Side-chain swaps in a nanobody against an NmrA-like protein

The target is a bacterial NmrA-like domain-containing protein: MPYTIVRSTQFFEFLGGIADSSAIGNVIRISPGLFQPIASDDVAAFVADAALAAPKNGIVEIAGPERGPFNEIVARYLKAAGDPREVVRDPDARYFGGKVDDRSLVPLGDARLGRIGFDEWFRRSREGA

The starting nanobody, numbered sequentially rather than by an antibody scheme, is: QVQLQESGGGLVQPGGSLRLSCAASGFTLRDFIMGWFRQAPGKEREFVAASIELLGFTNYADSVKGRFTISTDNAKNTVYLQMNSLNSGDTAVYYCAADSLGFGLSLGYQDLAYWGQGTQVTVSS

Predicted structure:
Amino acid sequence: MPYTIVRSTQFFEFLGGIADSSAIGNVIRISPGLFQPIASDDVAAFVADAALAAPKNGIVEIAGPERGPFNEIVARYLKAAGDPREVVRDPDARYFGGKVDDRSLVPLGDARLGRIGFDEWFRRSREGA
Amino acid sequence: QVQLQESGGGLVQPGGSLRLSCAASGFTLRDFIMGWFRQAPGKEREFVAASIELLGFTNYADSVKGRFTISTDNAKNTVYLQMNSLNSGDTAVYYCAADSLGFGLSLGYQDLAYWGQGTQVTVSS
């Protein structure tokens, strides 16, 4: 299907920055709202496909393959990265000033899913280190 | 506080070149979509070029492809627009604009959150 506009969920690559911006000392407060991060490699592939297709009116939503609580995904990242900071589940924590609930950070309708989940993304990121 | 400051505009003859600079503060370029827009008198603001460092992605308006190049210098936190083969249709105020990728990607380039003050480019013989 030809696509004109690509809209994605947040990138896995931002997990470190998300943790840092949410930190007070060794404590990181993150909402448990649903989160569905996508690898930048998957976004680049979708954007390349859209650039090659004939333009049409329409929005293609894309997301990563794994949906889960935001606080748990950030905690998973910190553990894998060897970061000792504690992620505290905080239903009132905001993201760039916006309230986070189960509809805020995930596609609300049909979306095309990337192929790279957290484990594969993390493995790739360490190979570049 | 996110701030963008353009520089490098001026008067140039047709066929000439200019390089615009956009010094950014309050954020790291890698985490943002960066763009150049322009507005001629009496016309709507139009997209010129965009860069997304995280994706290795650049895009250009059809009217400037092959003549303009967007680039970044992360050490200086600065975005550039190299403009070659300028013609009278390129006369406009050029704006640097940015938005965070913290909400994911939205490829429309309208409604970017942060804008500079603009720099005038005038192409005349």

All structures and binding outcomes here are computer predictions, not measurements.

1. Q: The starting nanobody has no reliable pose, so its CDR3 residue G102 has no assignable contacts. What does G102R do?

A: It is expected to help greatly, and this variant becomes the template for further swaps. R102 packs against target F96, and its backbone hydrogen-bonds to target Y95. Replacing glycine probably steadies the loop while supplying a side chain to pack.

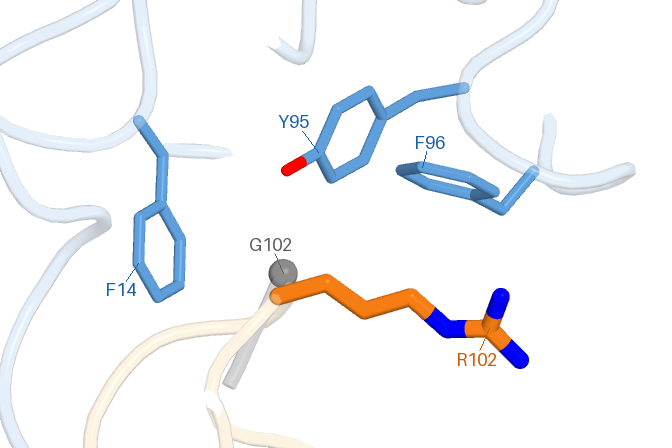
G102R near target F14, Y95 and F96, with the old residue gray, the new one orange and the target blue. Each close-up shows one of several predicted models, with close polar atoms joined by dashes; a bond that most other predictions lack is treated as absent in the text.

2. Q: In CDR1, D31 rests on target F14. How does D31N fare?

A: The swap is expected to hurt, so the template stays. N31 still meets F14, but binder L54 loses target E13 and binder L101 loses target F11. Removing the charge may subtly shift the loops.

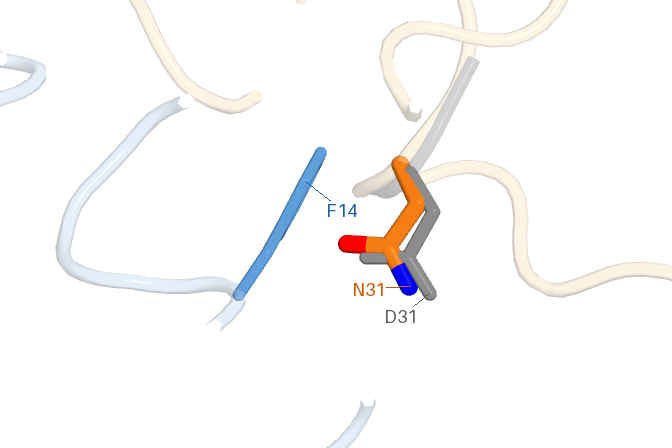
D31N beside target F14.

3. Q: CDR2's L54 packs against target F11, E13, F14 and S40, while R102 meets target Y95 and F96. What follows from L54Q/R102T?

A: The pair is expected to hurt badly and is dropped. No reliable pose remains. Polar glutamine may suit the aromatic patch poorly, though either swap could be responsible.

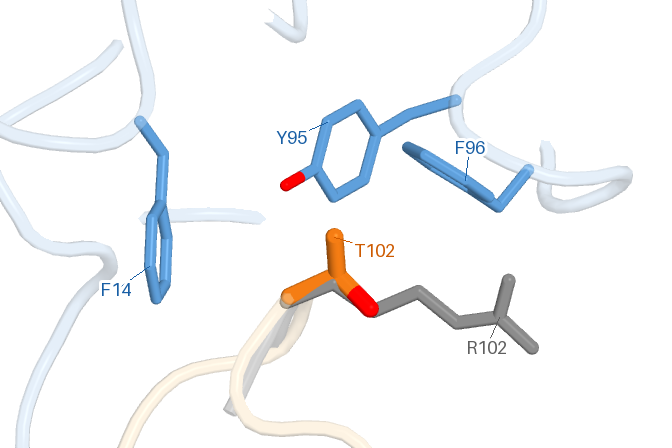
R102T near target F14, Y95 and F96.

4. Q: CDR2's L55 contacts target F11, S40 and V43, and CDR3's S106 grazes target V6. What about L55I/S106D?

A: Together they are expected to help, giving a new template. I55 keeps leucine's contacts and adds A44 on the same target helix, while D106 forms a salt bridge with target R7. Closer packing and charge pairing could both contribute.

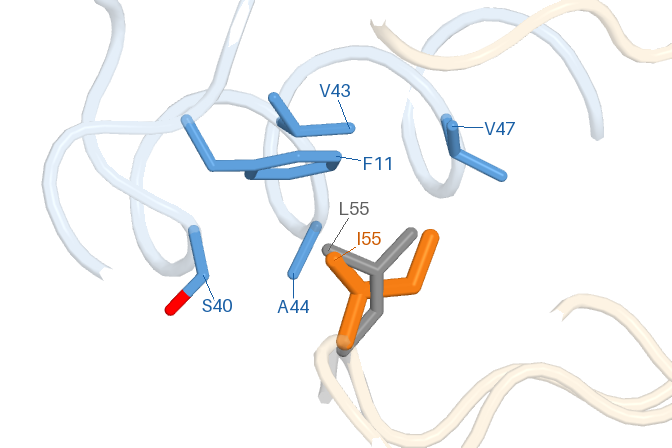
L55I among target F11, S40, V43, A44 and V47.

5. Q: L54 covers target F11 and F14, F57 meets target V47, F103 packs against target Y95 and F96, and G104 skims target S8 through F11. How does L54Q/F57V/F103I/G104S compare?

A: It is expected to hurt severely, leaving the template unchanged. No dependable pose emerges. Losing the aromatic rings and making position 54 polar plausibly erodes hydrophobic packing, but no swap is isolated.

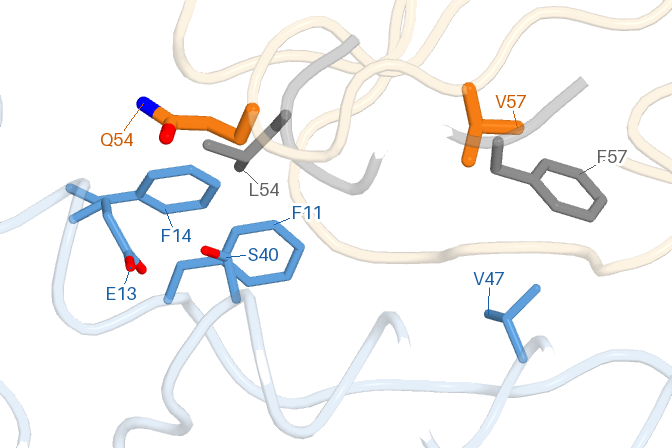
L54Q and F57V with target F11, E13, F14, S40 and V47.

6. Q: R102 meets target Y95 and F96, G108 brushes target I5, and E53 and D111 lack steady contacts. What does E53L/R102I/G108D/D111S do?

A: This set is expected to help and becomes the template. I102 retains the Y95 backbone bond and F96 packing and adds target F14, so arginine's charge appears unnecessary. D108 packs against I5, while L53 and S111 make no lasting contact. Binder I55 gains target V47, and binder L105 gains target V43. Broader hydrophobic packing may explain the gain, which belongs to the set.

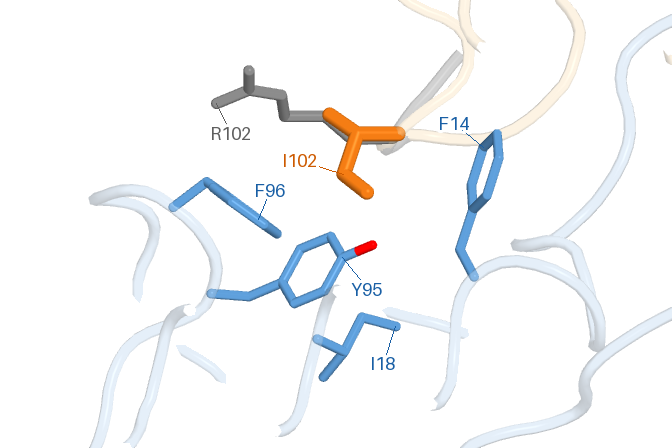
R102I among target F14, I18, Y95 and F96.

7. Q: L54 and L101 both cover target F11 and F14, I102 meets target F14, Y95 and F96, and D108 touches target I5. What comes of L54V/L101Y/I102M/D108L?

A: These swaps are expected to hurt heavily and are discarded. The pose becomes uncertain. Reshaping several side chains around F14 at once may spoil their fit.

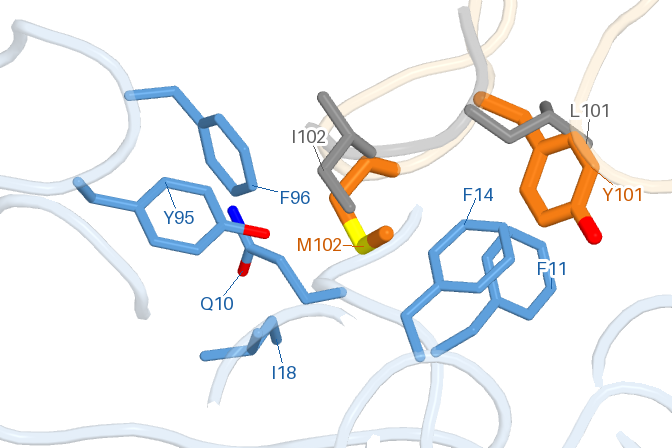
I102M and L101Y, laid onto the template's pose, near target F11, F14, Y95 and F96.

8. Q: CDR3's L101 lies against target F11 and F14. What does L101V do alone?

A: It is expected to hurt, so leucine stays. V101 touches both rings, and binder F103 gains a backbone hydrogen bond to target Q10. The shorter side chain presumably fills the space less well.

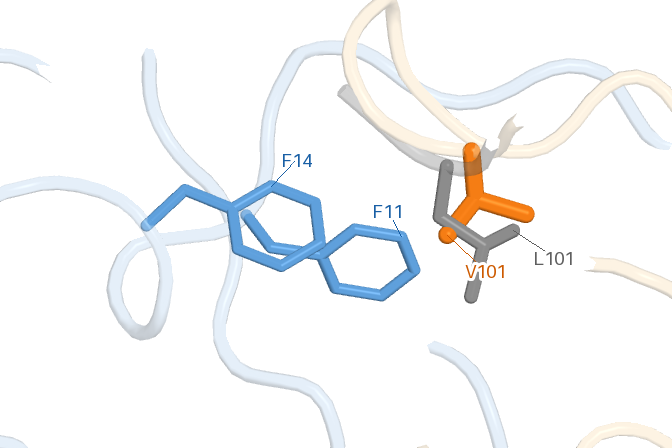
L101V against target F11 and F14.

9. Q: Neither Q110 nor L112 in CDR3 steadily touches the target. Does Q110D/L112F matter?

A: Little change is expected, and the template stands. Neither new residue makes a steady contact. Binder L105 gains target V6 while binder L107 loses target V47, perhaps an even trade.

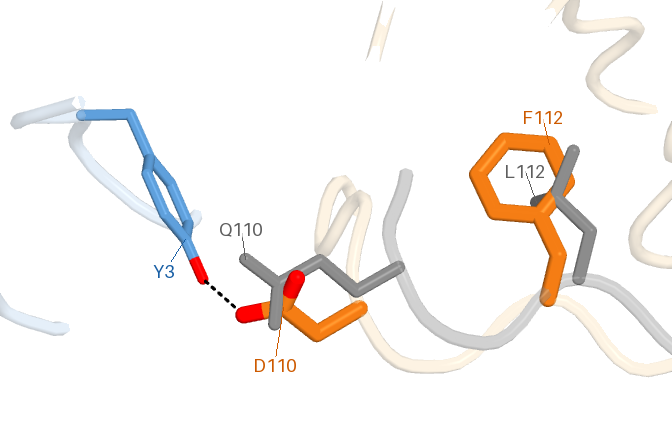
Q110D and L112F with target Y3.

10. Q: CDR1's I33 and CDR3's Y109 also lack steady target contacts. How does I33R/Y109E fare?

A: The pair is expected to hurt greatly and is set aside. No trustworthy pose is found. Target contacts do not explain this, but the new charges might disturb the nanobody's own packing.

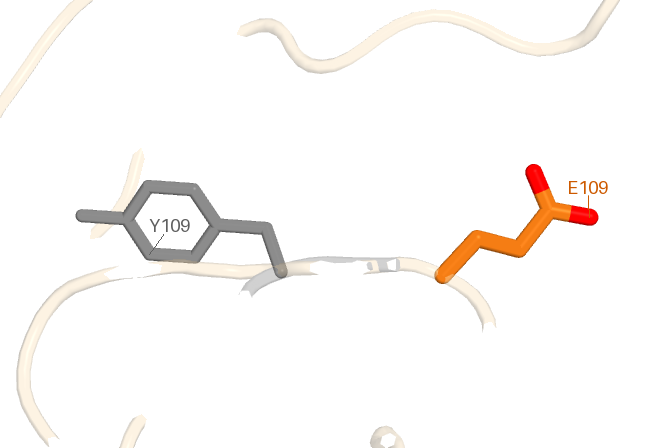
Y109E laid onto the template's pose, with no target residue close enough to draw.

11. Q: L54 packs against target F11, E13, F14 and S40, and D106 pairs with target R7. What happens with L54G/D106Y?

A: It is expected to hurt sharply, so the template remains. G54 only grazes S40, Y106 packs against target I5 and R7 without a salt bridge, and binder L105 loses target V43. Lost hydrophobic cover and lost charge pairing are both plausible causes.

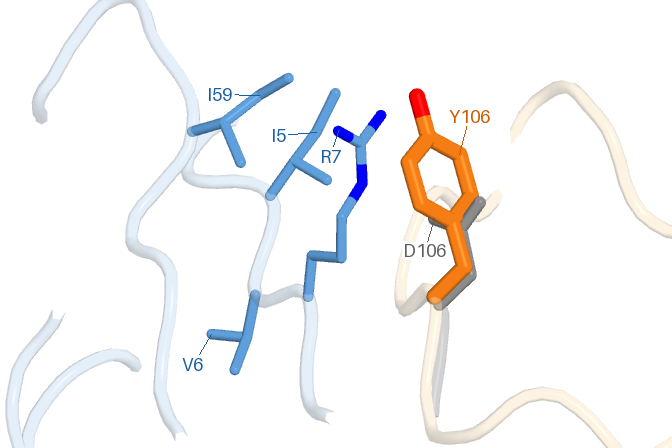
D106Y near target I5, V6, R7 and I59.

12. Q: D31 touches target F14, and G104 skims target S8 through F11. What is the effect of D31W/G104Q?

A: The variant is expected to hurt considerably and is not kept. W31 reaches target E13 and F14, and Q104 meets target R7. Binder I102 adds packing with target Y95 and binder F103 hydrogen-bonds to target Q10, but binder L105 loses target V43. Despite the added contacts, the bulkier residues may displace CDR3.

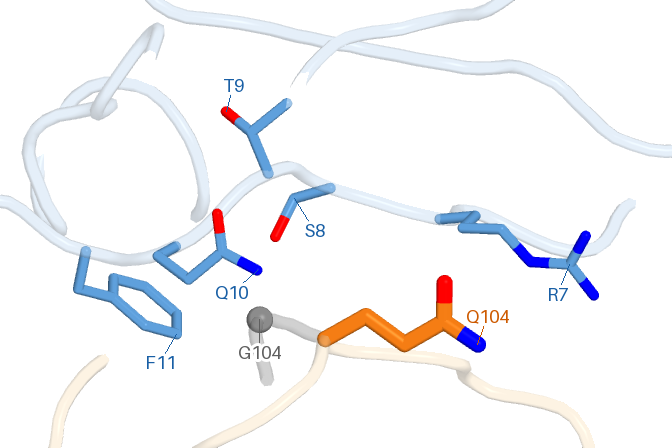
G104Q beside target R7, S8, T9, Q10 and F11.

13. Q: CDR1's F32 and CDR3's D99 make no steady target contact. What about F32Y/D99V?

A: The swaps are expected to hurt badly and are dropped. Neither new residue engages the target, so contacts offer no explanation. One or both originals may support the loops.

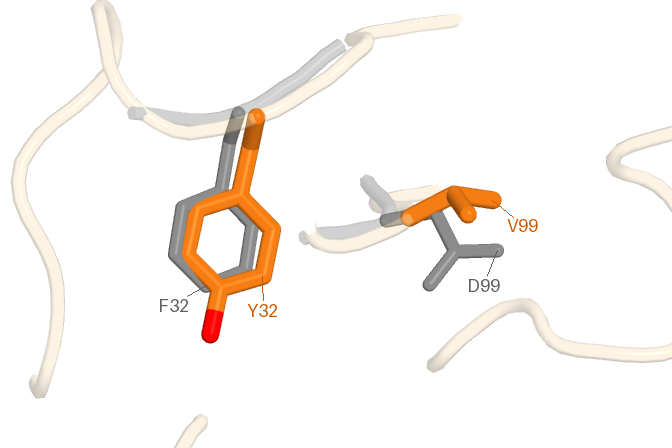
F32Y and D99V, with no target residue close enough to draw.

14. Q: L105 and L107 hydrogen-bond backbone to backbone with target S8 and V6, and pack against target F11/V43 and V47, respectively. D106 pairs with target R7, while R30 has no steady partner. What does R30F/L105I/D106N/L107F do?

A: It is expected to hurt severely, and the template holds. I105 keeps its S8 bonds but loses V43, N106 forfeits the salt bridge, F107 loses the V6 backbone bond, and F30 finds no partner. Binder D31 and I55 also shed contacts. The pairing with the target strand probably loosens.

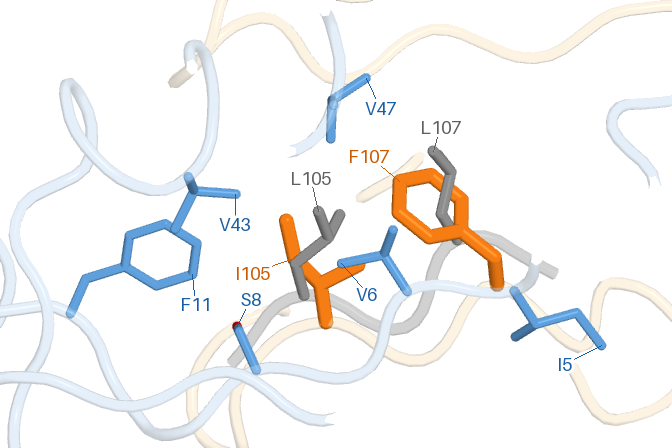
L105I and L107F near target V6, S8, F11, V43 and V47.

15. Q: Y109 has no steady target contact. How does Y109E fare alone?

A: Even alone it is expected to hurt greatly, so tyrosine stays. E109 makes no steady contact, and binder L105 loses target V43. The ring may brace CDR3 from within, and this swap could account for much of variant 10's loss.

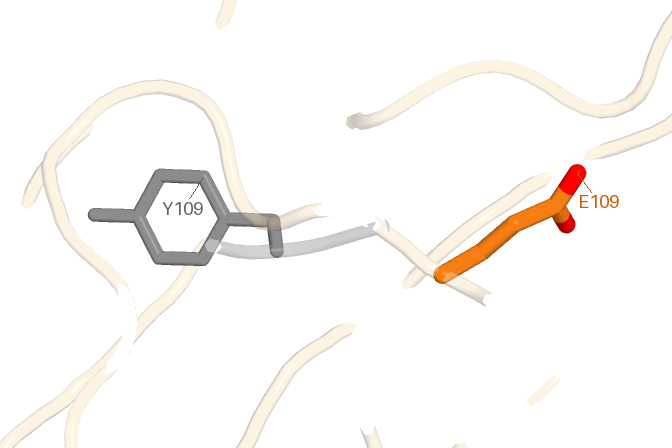
Y109E with the template laid onto the new pose and no target residue close enough to draw.

The best design is variant 6, carrying E53L/L55I/G102I/S106D/G108D/D111S and predicted to bind far better than the start: QVQLQESGGGLVQPGGSLRLSCAASGFTLRDFIMGWFRQAPGKEREFVAASILLIGFTNYADSVKGRFTISTDNAKNTVYLQMNSLNSGDTAVYYCAADSLIFGLDLDYQSLAYWGQGTQVTVSS

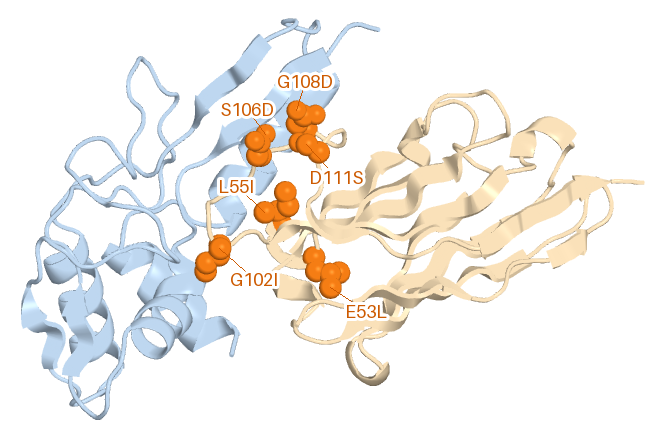
The final complex, with the target pale blue, the nanobody pale orange and the changed side chains as orange spheres.

The predictions favor hydrophobic cover for the target's aromatic residues: binder L54 and L101 on F11 and F14, and binder I102 and F103 around Y95 and F96. On the target helix bearing V43 and V47, they favor nonpolar side chains like binder I55, F57, L105 and L107. Along the target strand, they favor backbone bonds from binder L105 and L107 to S8 and V6, with an acidic residue at binder 106 facing R7.

They disfavor D31N, shortening L101 and placing glutamate at 109, each tested alone. Replacing L54, D106 or G104 also looks risky, though that evidence comes from combined swaps. Even binder residues with no steady target contact can matter, probably by holding the loops in shape.